Interface review of a minibinder against a NUDIX hydrolase

The target is a NUDIX hydrolase. Its site combines a loop of glycine and proline, neighbouring strand and loop residues, and a helix face bearing both charged and nonpolar side chains.

Target sequence: MHPPQPLMILVAGPYRSGTGDDPALIAANVRAMNDMAVRLFRAGHLPVLGEWFALPLIEHAGSRQIGDEIFNEIFHPVARRLVARCDACLRIGGPSKGADEMVELSRSMGKQVFFSFDEVPGCA

Starting binder, a helical design of 63 residues: SDDLTLYEIAAIIGYEGYYKILKAFAKEQGFSKEQAREVPYLMQKNQDKTQDEFFEYVKEKLQ

In silico complex, binder last:
């Protein structure tokens, strides 16, 4: 039996979806994704959130509010570029068109798609 | 119908919770591994359906 290979896994879940852009609800969505990222790390994988890359770029590019032109220019394209570099995608959380898009893109590129943590190979 | 849509169910229990239900459904139907992998993708495209409507749709689509 071979030990599982470490994977680079994109955690895809809602950011704004279901929040009405309430900062506390957005923070809760981010916390859920970060909590899952810690679980993936402890299982021996490398977790990635699109938000870890996109949000600093959006701020530095001068976005003034969520959903403005700069936000929309950067937010989803960063996540799409990350899919190409990841080995897999893990879908979490409630409804989100953006997270569903990441799942569809991952599938189209032949990446592994997980719908629960229990499906992630070699988890201890 | 006053039943919840898939969207509303997923909002309550999350996609991970609902995907466990989808796996149980696929096993009960005797779907192949390849067929069972399709169910979550069909769910994403049919979130406006109730669960009963969706399960009937999947049975017709994948048989």

All structures and outcomes here are computational predictions, and none has been tested in the laboratory.

At the start, binder helix 1 rests on target Pro95, helix 2 meets the target around Gly93 and Phe115, and helix 3 lies along target Asp100, Val103 and Arg107. Each mutant is compared with its parent, the best design so far.

1. The edit p.Ala11Val gives a poorer predicted binder. Binder Ala11, in helix 1, sits against target Pro95, and with valine the complex can no longer be modelled reliably. The space may suit only a small side chain, and valine's branching also makes it less comfortable in a helix.

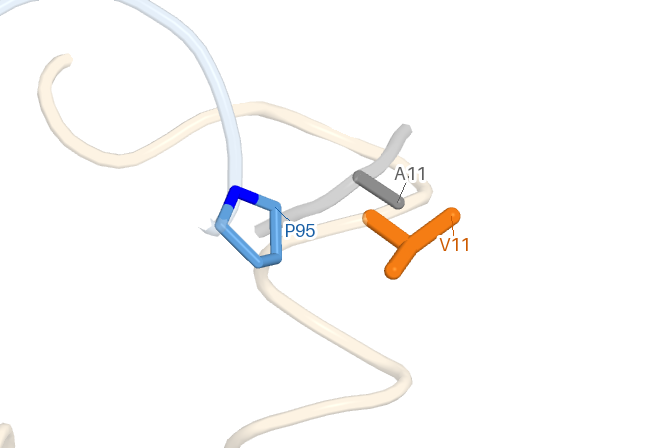
The edit p.Ala11Val beside target Pro95, with the old side chain in gray, the new one in orange and target residues in blue. Here and below, any dashes link polar atoms that lie close in one sampled model; some don't hold up in repeat predictions, and the text doesn't count them.

2. In helix 3, p.Gln44Glu is predicted to weaken binding greatly. The parent's glutamine lies against target Asp100 and Val103, whereas the mutant has no dependable placement. Glutamate keeps roughly the same shape but adds a negative charge, which target Asp100 and nearby Glu104 probably repel.

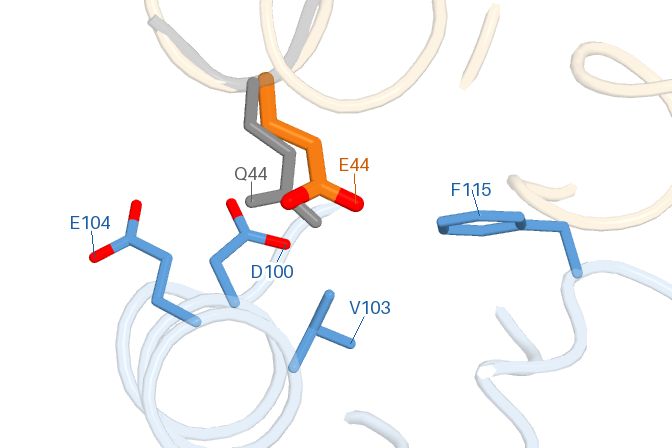
The p.Gln44Glu mutant laid onto the parent's pose, with target Asp100, Val103, Glu104 and Phe115.

3. The edit p.Tyr41Phe is predicted to be tolerated, with binding about unchanged. This helix 3 ring keeps its contacts with target Val103, Arg107 and Phe115 and also reaches Val113. The tyrosine hydroxyl therefore seems dispensable. With no clear gain, the starting design remains the parent.

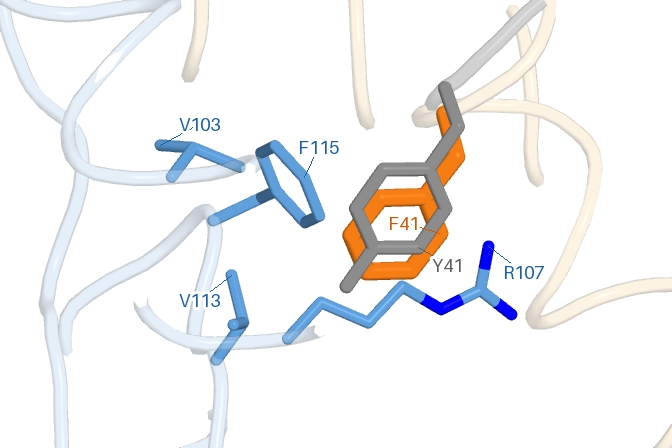
The edit p.Tyr41Phe among target Val103, Arg107, Val113 and Phe115.

4. Pairing p.Tyr15Trp with p.Tyr41Phe makes a better predicted binder. In helix 2, binder Trp15 retains the packing against target Arg91 and the backbone hydrogen bond with Gly93, while exchanging contact with Gly94 for Phe115. Binder Phe41 behaves as before. Since that edit was neutral alone, the gain probably comes from tryptophan's broader ring. Both edits pass into the new parent.

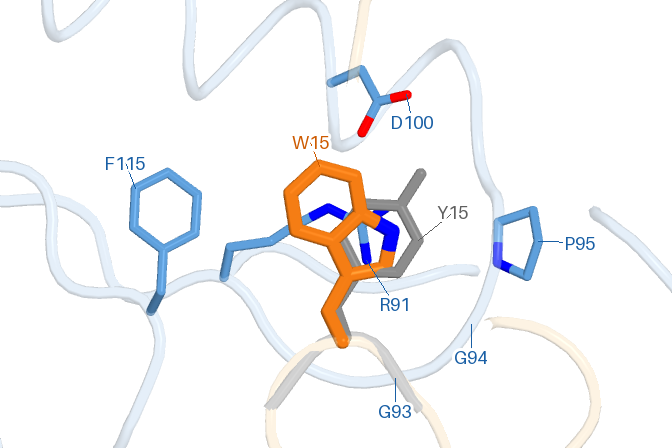
The edit p.Tyr15Trp with target Arg91, Gly93, Gly94 and Phe115.

5. Together, p.Trp15Gln and p.Glu16Phe are predicted to be severely damaging. Helix 2 gives up both the ring that meets target Arg91 and Phe115 and the glutamate that touches target Ser116 and hydrogen bonds to the Phe117 backbone. No trustworthy complex emerges, and either loss could be responsible.

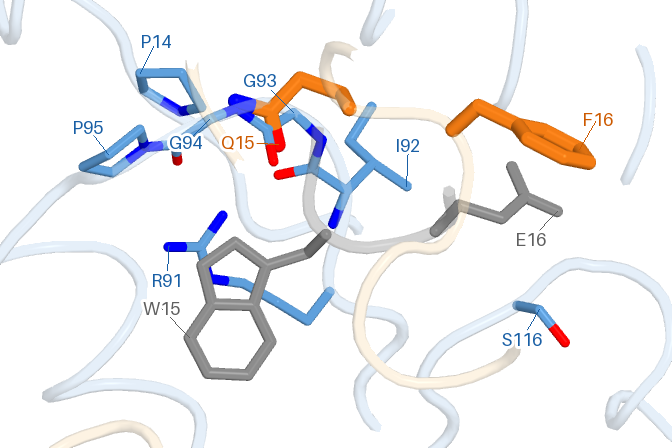
The edits p.Trp15Gln and p.Glu16Phe overlaid on the parent's pose, near target Arg91, Gly93 and Ser116.

6. On its own, p.Glu16Ile yields a much poorer predicted binder. Isoleucine's side chain cannot accept the hydrogen bond that binder Glu16 takes from the backbone of target Phe117. The mutant's position is uncertain, but a branched, nonpolar residue plausibly fits badly at this polar edge by target Ser116.

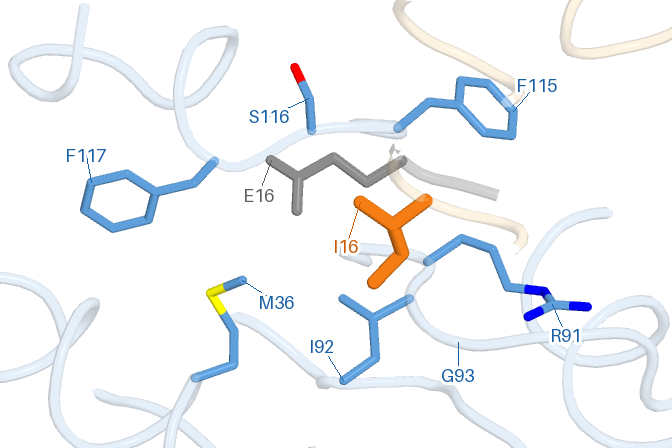
The p.Glu16Ile mutant superimposed on the parent's pose, with target Phe115, Ser116 and Phe117.

7. Binding is predicted to weaken with p.Trp15Leu. The parent's tryptophan spans target Arg91 and Phe115, and with leucine the binder is not placed with confidence. Hydrophobicity alone appears insufficient here, perhaps because leucine lacks a flat face to lay against an arginine.

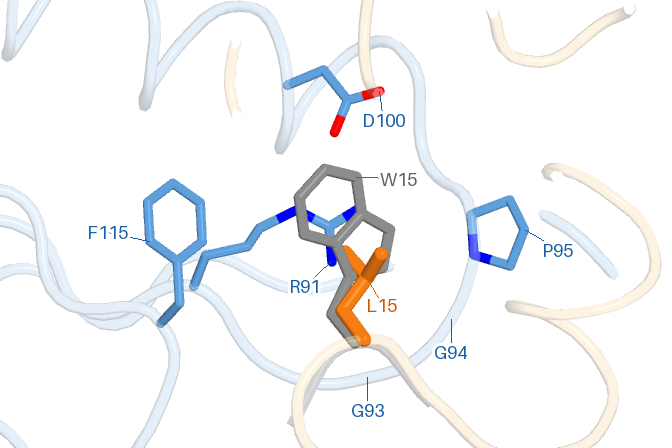
The edit p.Trp15Leu near target Arg91, Gly93 and Phe115.

8. The p.Ala11Trp mutant is a far poorer predicted binder. A bulky ring replaces the helix 1 methyl group that touches target Pro95, and the binding arrangement becomes unreliable. Taken with the valine result, this suggests that the helix approaches the target loop too closely here to admit more volume.

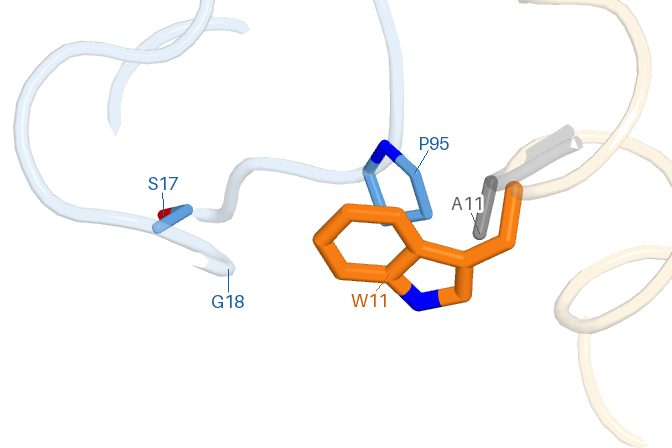
The edit p.Ala11Trp with target Ser17, Gly18 and Pro95.

9. Combining p.Glu16Lys with p.Lys45Glu is predicted to weaken binding sharply. Binder Glu16 had engaged target Ser116 and the Phe117 backbone, while binder Lys45, in helix 3, only grazed target Glu104. The mutant has no credible docked structure. Lysine cannot replace glutamate as a hydrogen bond acceptor, and the new glutamate may repel target Glu104, but the effects cannot be separated.

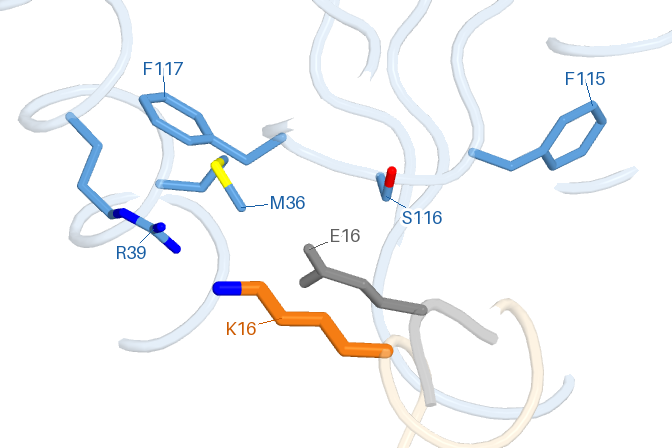
The edit p.Glu16Lys laid onto the parent's pose, near target Arg39, Ser116 and Phe117.

10. The edit p.Gln44Ile is predicted to be advantageous. In the parent, binder Gln44 touches target Asp100 and Val103 and hydrogen bonds to Glu104; isoleucine packs against each of them. Nonpolar contact with the valine and the carbon portions of the acidic side chains apparently outweighs losing both that bond and the contact of binder Trp15 with target Phe115. This mutant becomes the parent.

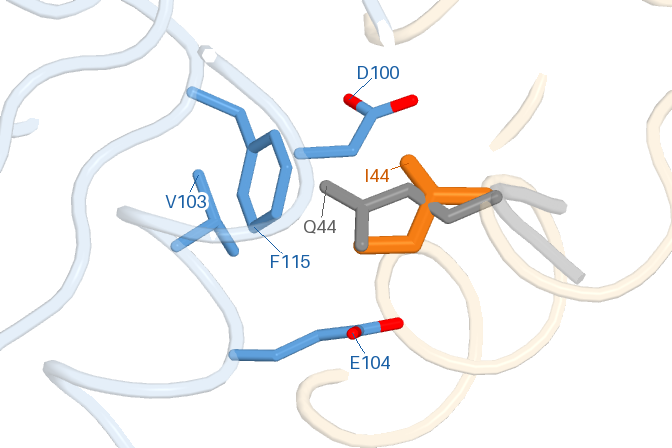
The edit p.Gln44Ile against target Asp100, Val103, Glu104 and Phe115.

11. With p.Glu38Gln and p.Met43Val, the design is a much poorer predicted binder. In helix 3, glutamine removes the charge behind a salt bridge to target Arg107, and valine shortens a side chain that reached target Phe115. Either change might explain why the complex is no longer convincingly modelled.

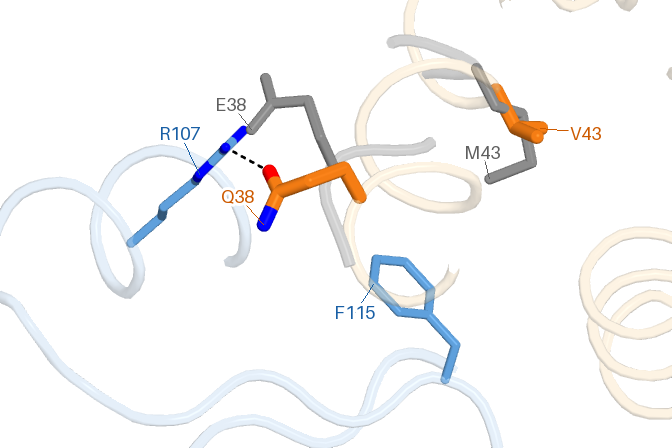
The edits p.Glu38Gln and p.Met43Val with target Arg107 and Phe115.

12. The edit p.Ile44Met is predicted to weaken binding. Methionine meets target Asp100, Val103 and Glu104 as isoleucine does, and binder Trp15 even regains target Phe115, so the contacts do not explain the decline. One possibility is that the more flexible methionine costs more to hold in place.

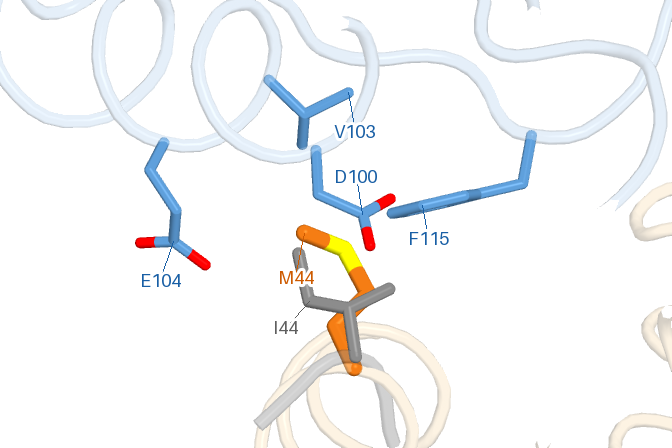
The edit p.Ile44Met beside target Asp100, Val103, Glu104 and Phe115.

13. The pair p.Tyr7Gln and p.Glu38Trp is predicted to be highly damaging. Helix 1 loses an aromatic ring that lay on target Pro95, and helix 3 loses the acid paired with target Arg107. Where the mutant would sit is unclear. Both mutants lacking binder Glu38 fare badly, though each carries another edit.

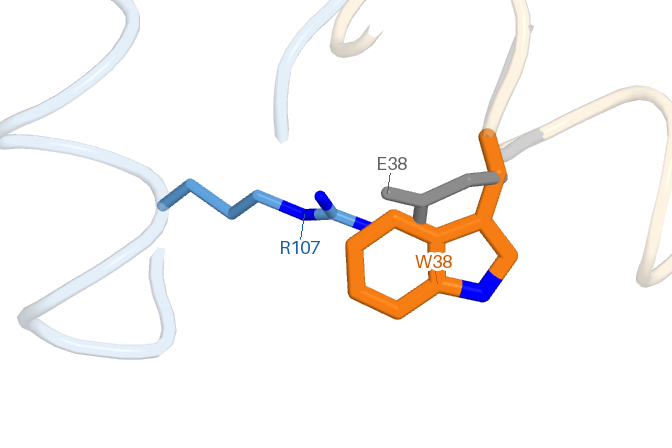
The edit p.Glu38Trp overlaid on the parent's pose, next to target Arg107.

14. Introducing p.Ile44Arg and p.Lys45Arg produces a far poorer predicted binder. In the parent, Ile44 packs against target Asp100, Val103 and Glu104, and binder Lys45 now forms a salt bridge with that glutamate. Despite these acidic neighbours, the arginines give no reliable complex. Lost compact packing is a plausible cause, although neither edit is tested alone.

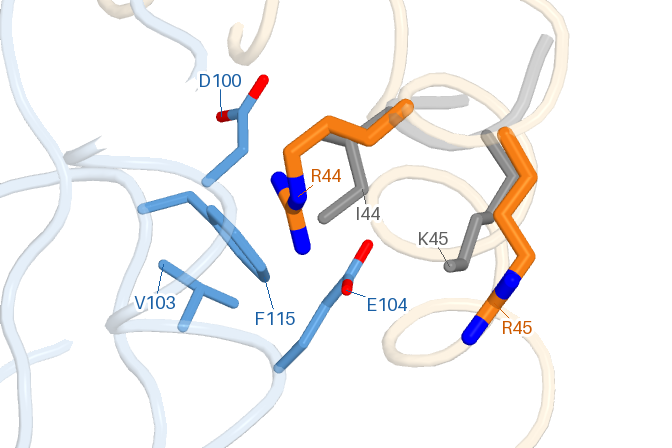
The edits p.Ile44Arg and p.Lys45Arg with target Asp100, Val103 and Glu104.

15. A large loss of binding is predicted for p.Trp15Glu. The parent's Trp15 lies on target Arg91 and shares a backbone hydrogen bond with Gly93; the mutant's contacts cannot be assigned. Glutamate could in principle pair with the arginine, but as with leucine, the missing aromatic surface seems to matter more.

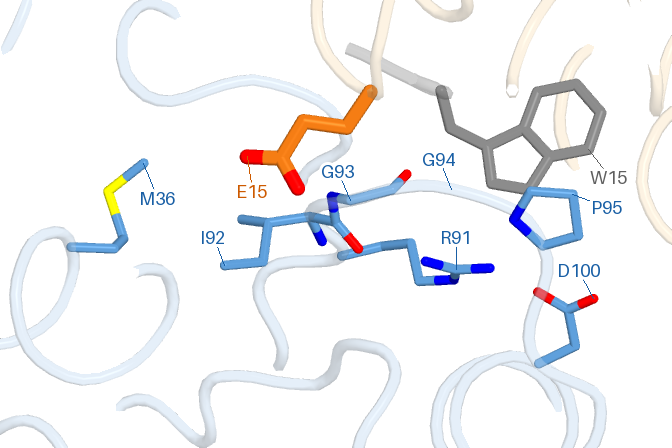
The p.Trp15Glu mutant superimposed on the parent's pose, with target Arg91, Gly93 and Asp100.

16. The edit p.Phe41Glu is predicted to be very damaging. Binder Phe41 covers target Val103, Arg107, Val113 and Phe115, and without it the binder finds no well-defined position. Glutamate would put a charge into a largely nonpolar patch, a penalty that target Arg107 presumably cannot offset.

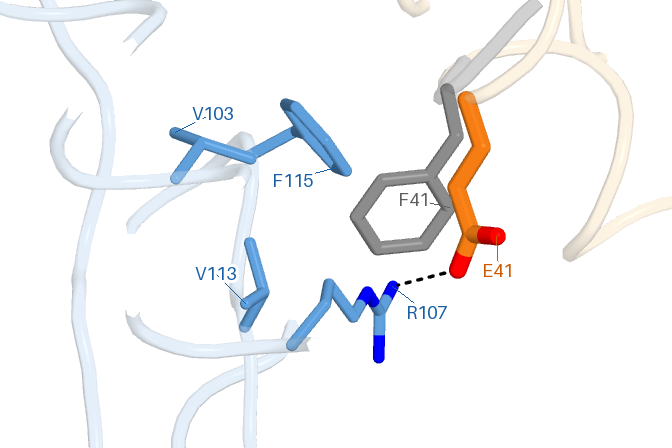
The edit p.Phe41Glu amid target Val103, Arg107, Val113 and Phe115.

17. In helix 1, p.Ala10Leu is predicted to strengthen binding greatly. Leucine touches target Pro95 as alanine did, probably covering more of its ring. Elsewhere, binder Trp15 gains contact with target Ile92 and Phe115, while binder Glu16 loses its hydrogen bond to target Phe117, so a small shift in seating may contribute. The edit is kept.

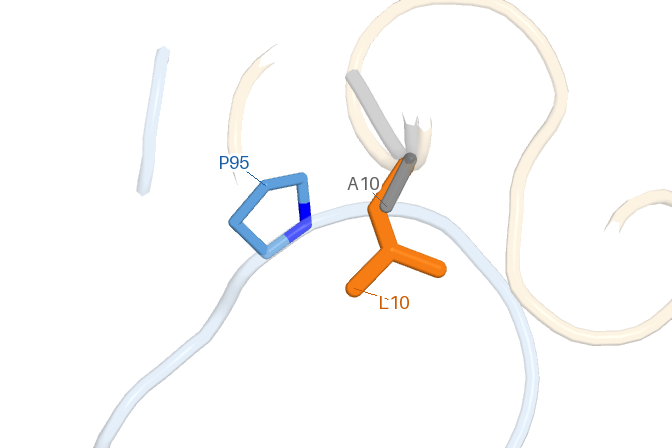
The edit p.Ala10Leu next to target Pro95.

Mutant 17 is the best design overall and a far better predicted binder than the start. It carries p.Ala10Leu, p.Tyr15Trp, p.Tyr41Phe and p.Gln44Ile, and its interface is modelled with confidence.

Final sequence: SDDLTLYEILAIIGWEGYYKILKAFAKEQGFSKEQAREVPFLMIKNQDKTQDEFFEYVKEKLQ

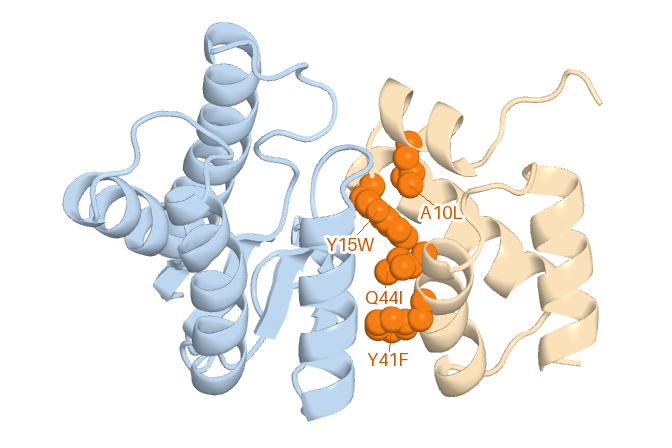
The whole final complex, with the target in pale blue, the binder in pale orange and side chains that differ from the start as orange spheres.

Against this target, the predictions favor closely fitted nonpolar packing bordered by polar contacts. Around target Pro95, where binder Tyr7 also rests, they favor leucine at binder position 10 but a small alanine at 11. Binder position 15 calls for a large aromatic, preferably tryptophan, lying on target Arg91 with its backbone bonded to Gly93. Over target Val103 and Phe115, binder position 41 accepts phenylalanine or tyrosine, and position 44 does best with isoleucine among the residues tried.

At the border, the predictions favor keeping binder Glu16 beside target Ser116, although its hydrogen bond is absent from the final design and so may not be the reason. The salt bridges from binder Glu38 to target Arg107 and from binder Lys45 to target Glu104 also seem worth preserving, on the weaker evidence of paired edits. The binder changes they disfavor are added bulk at 11, loss of the ring at 15 or 41, replacement of the acid at 16, and methionine or a charge, particularly a negative one, at 44.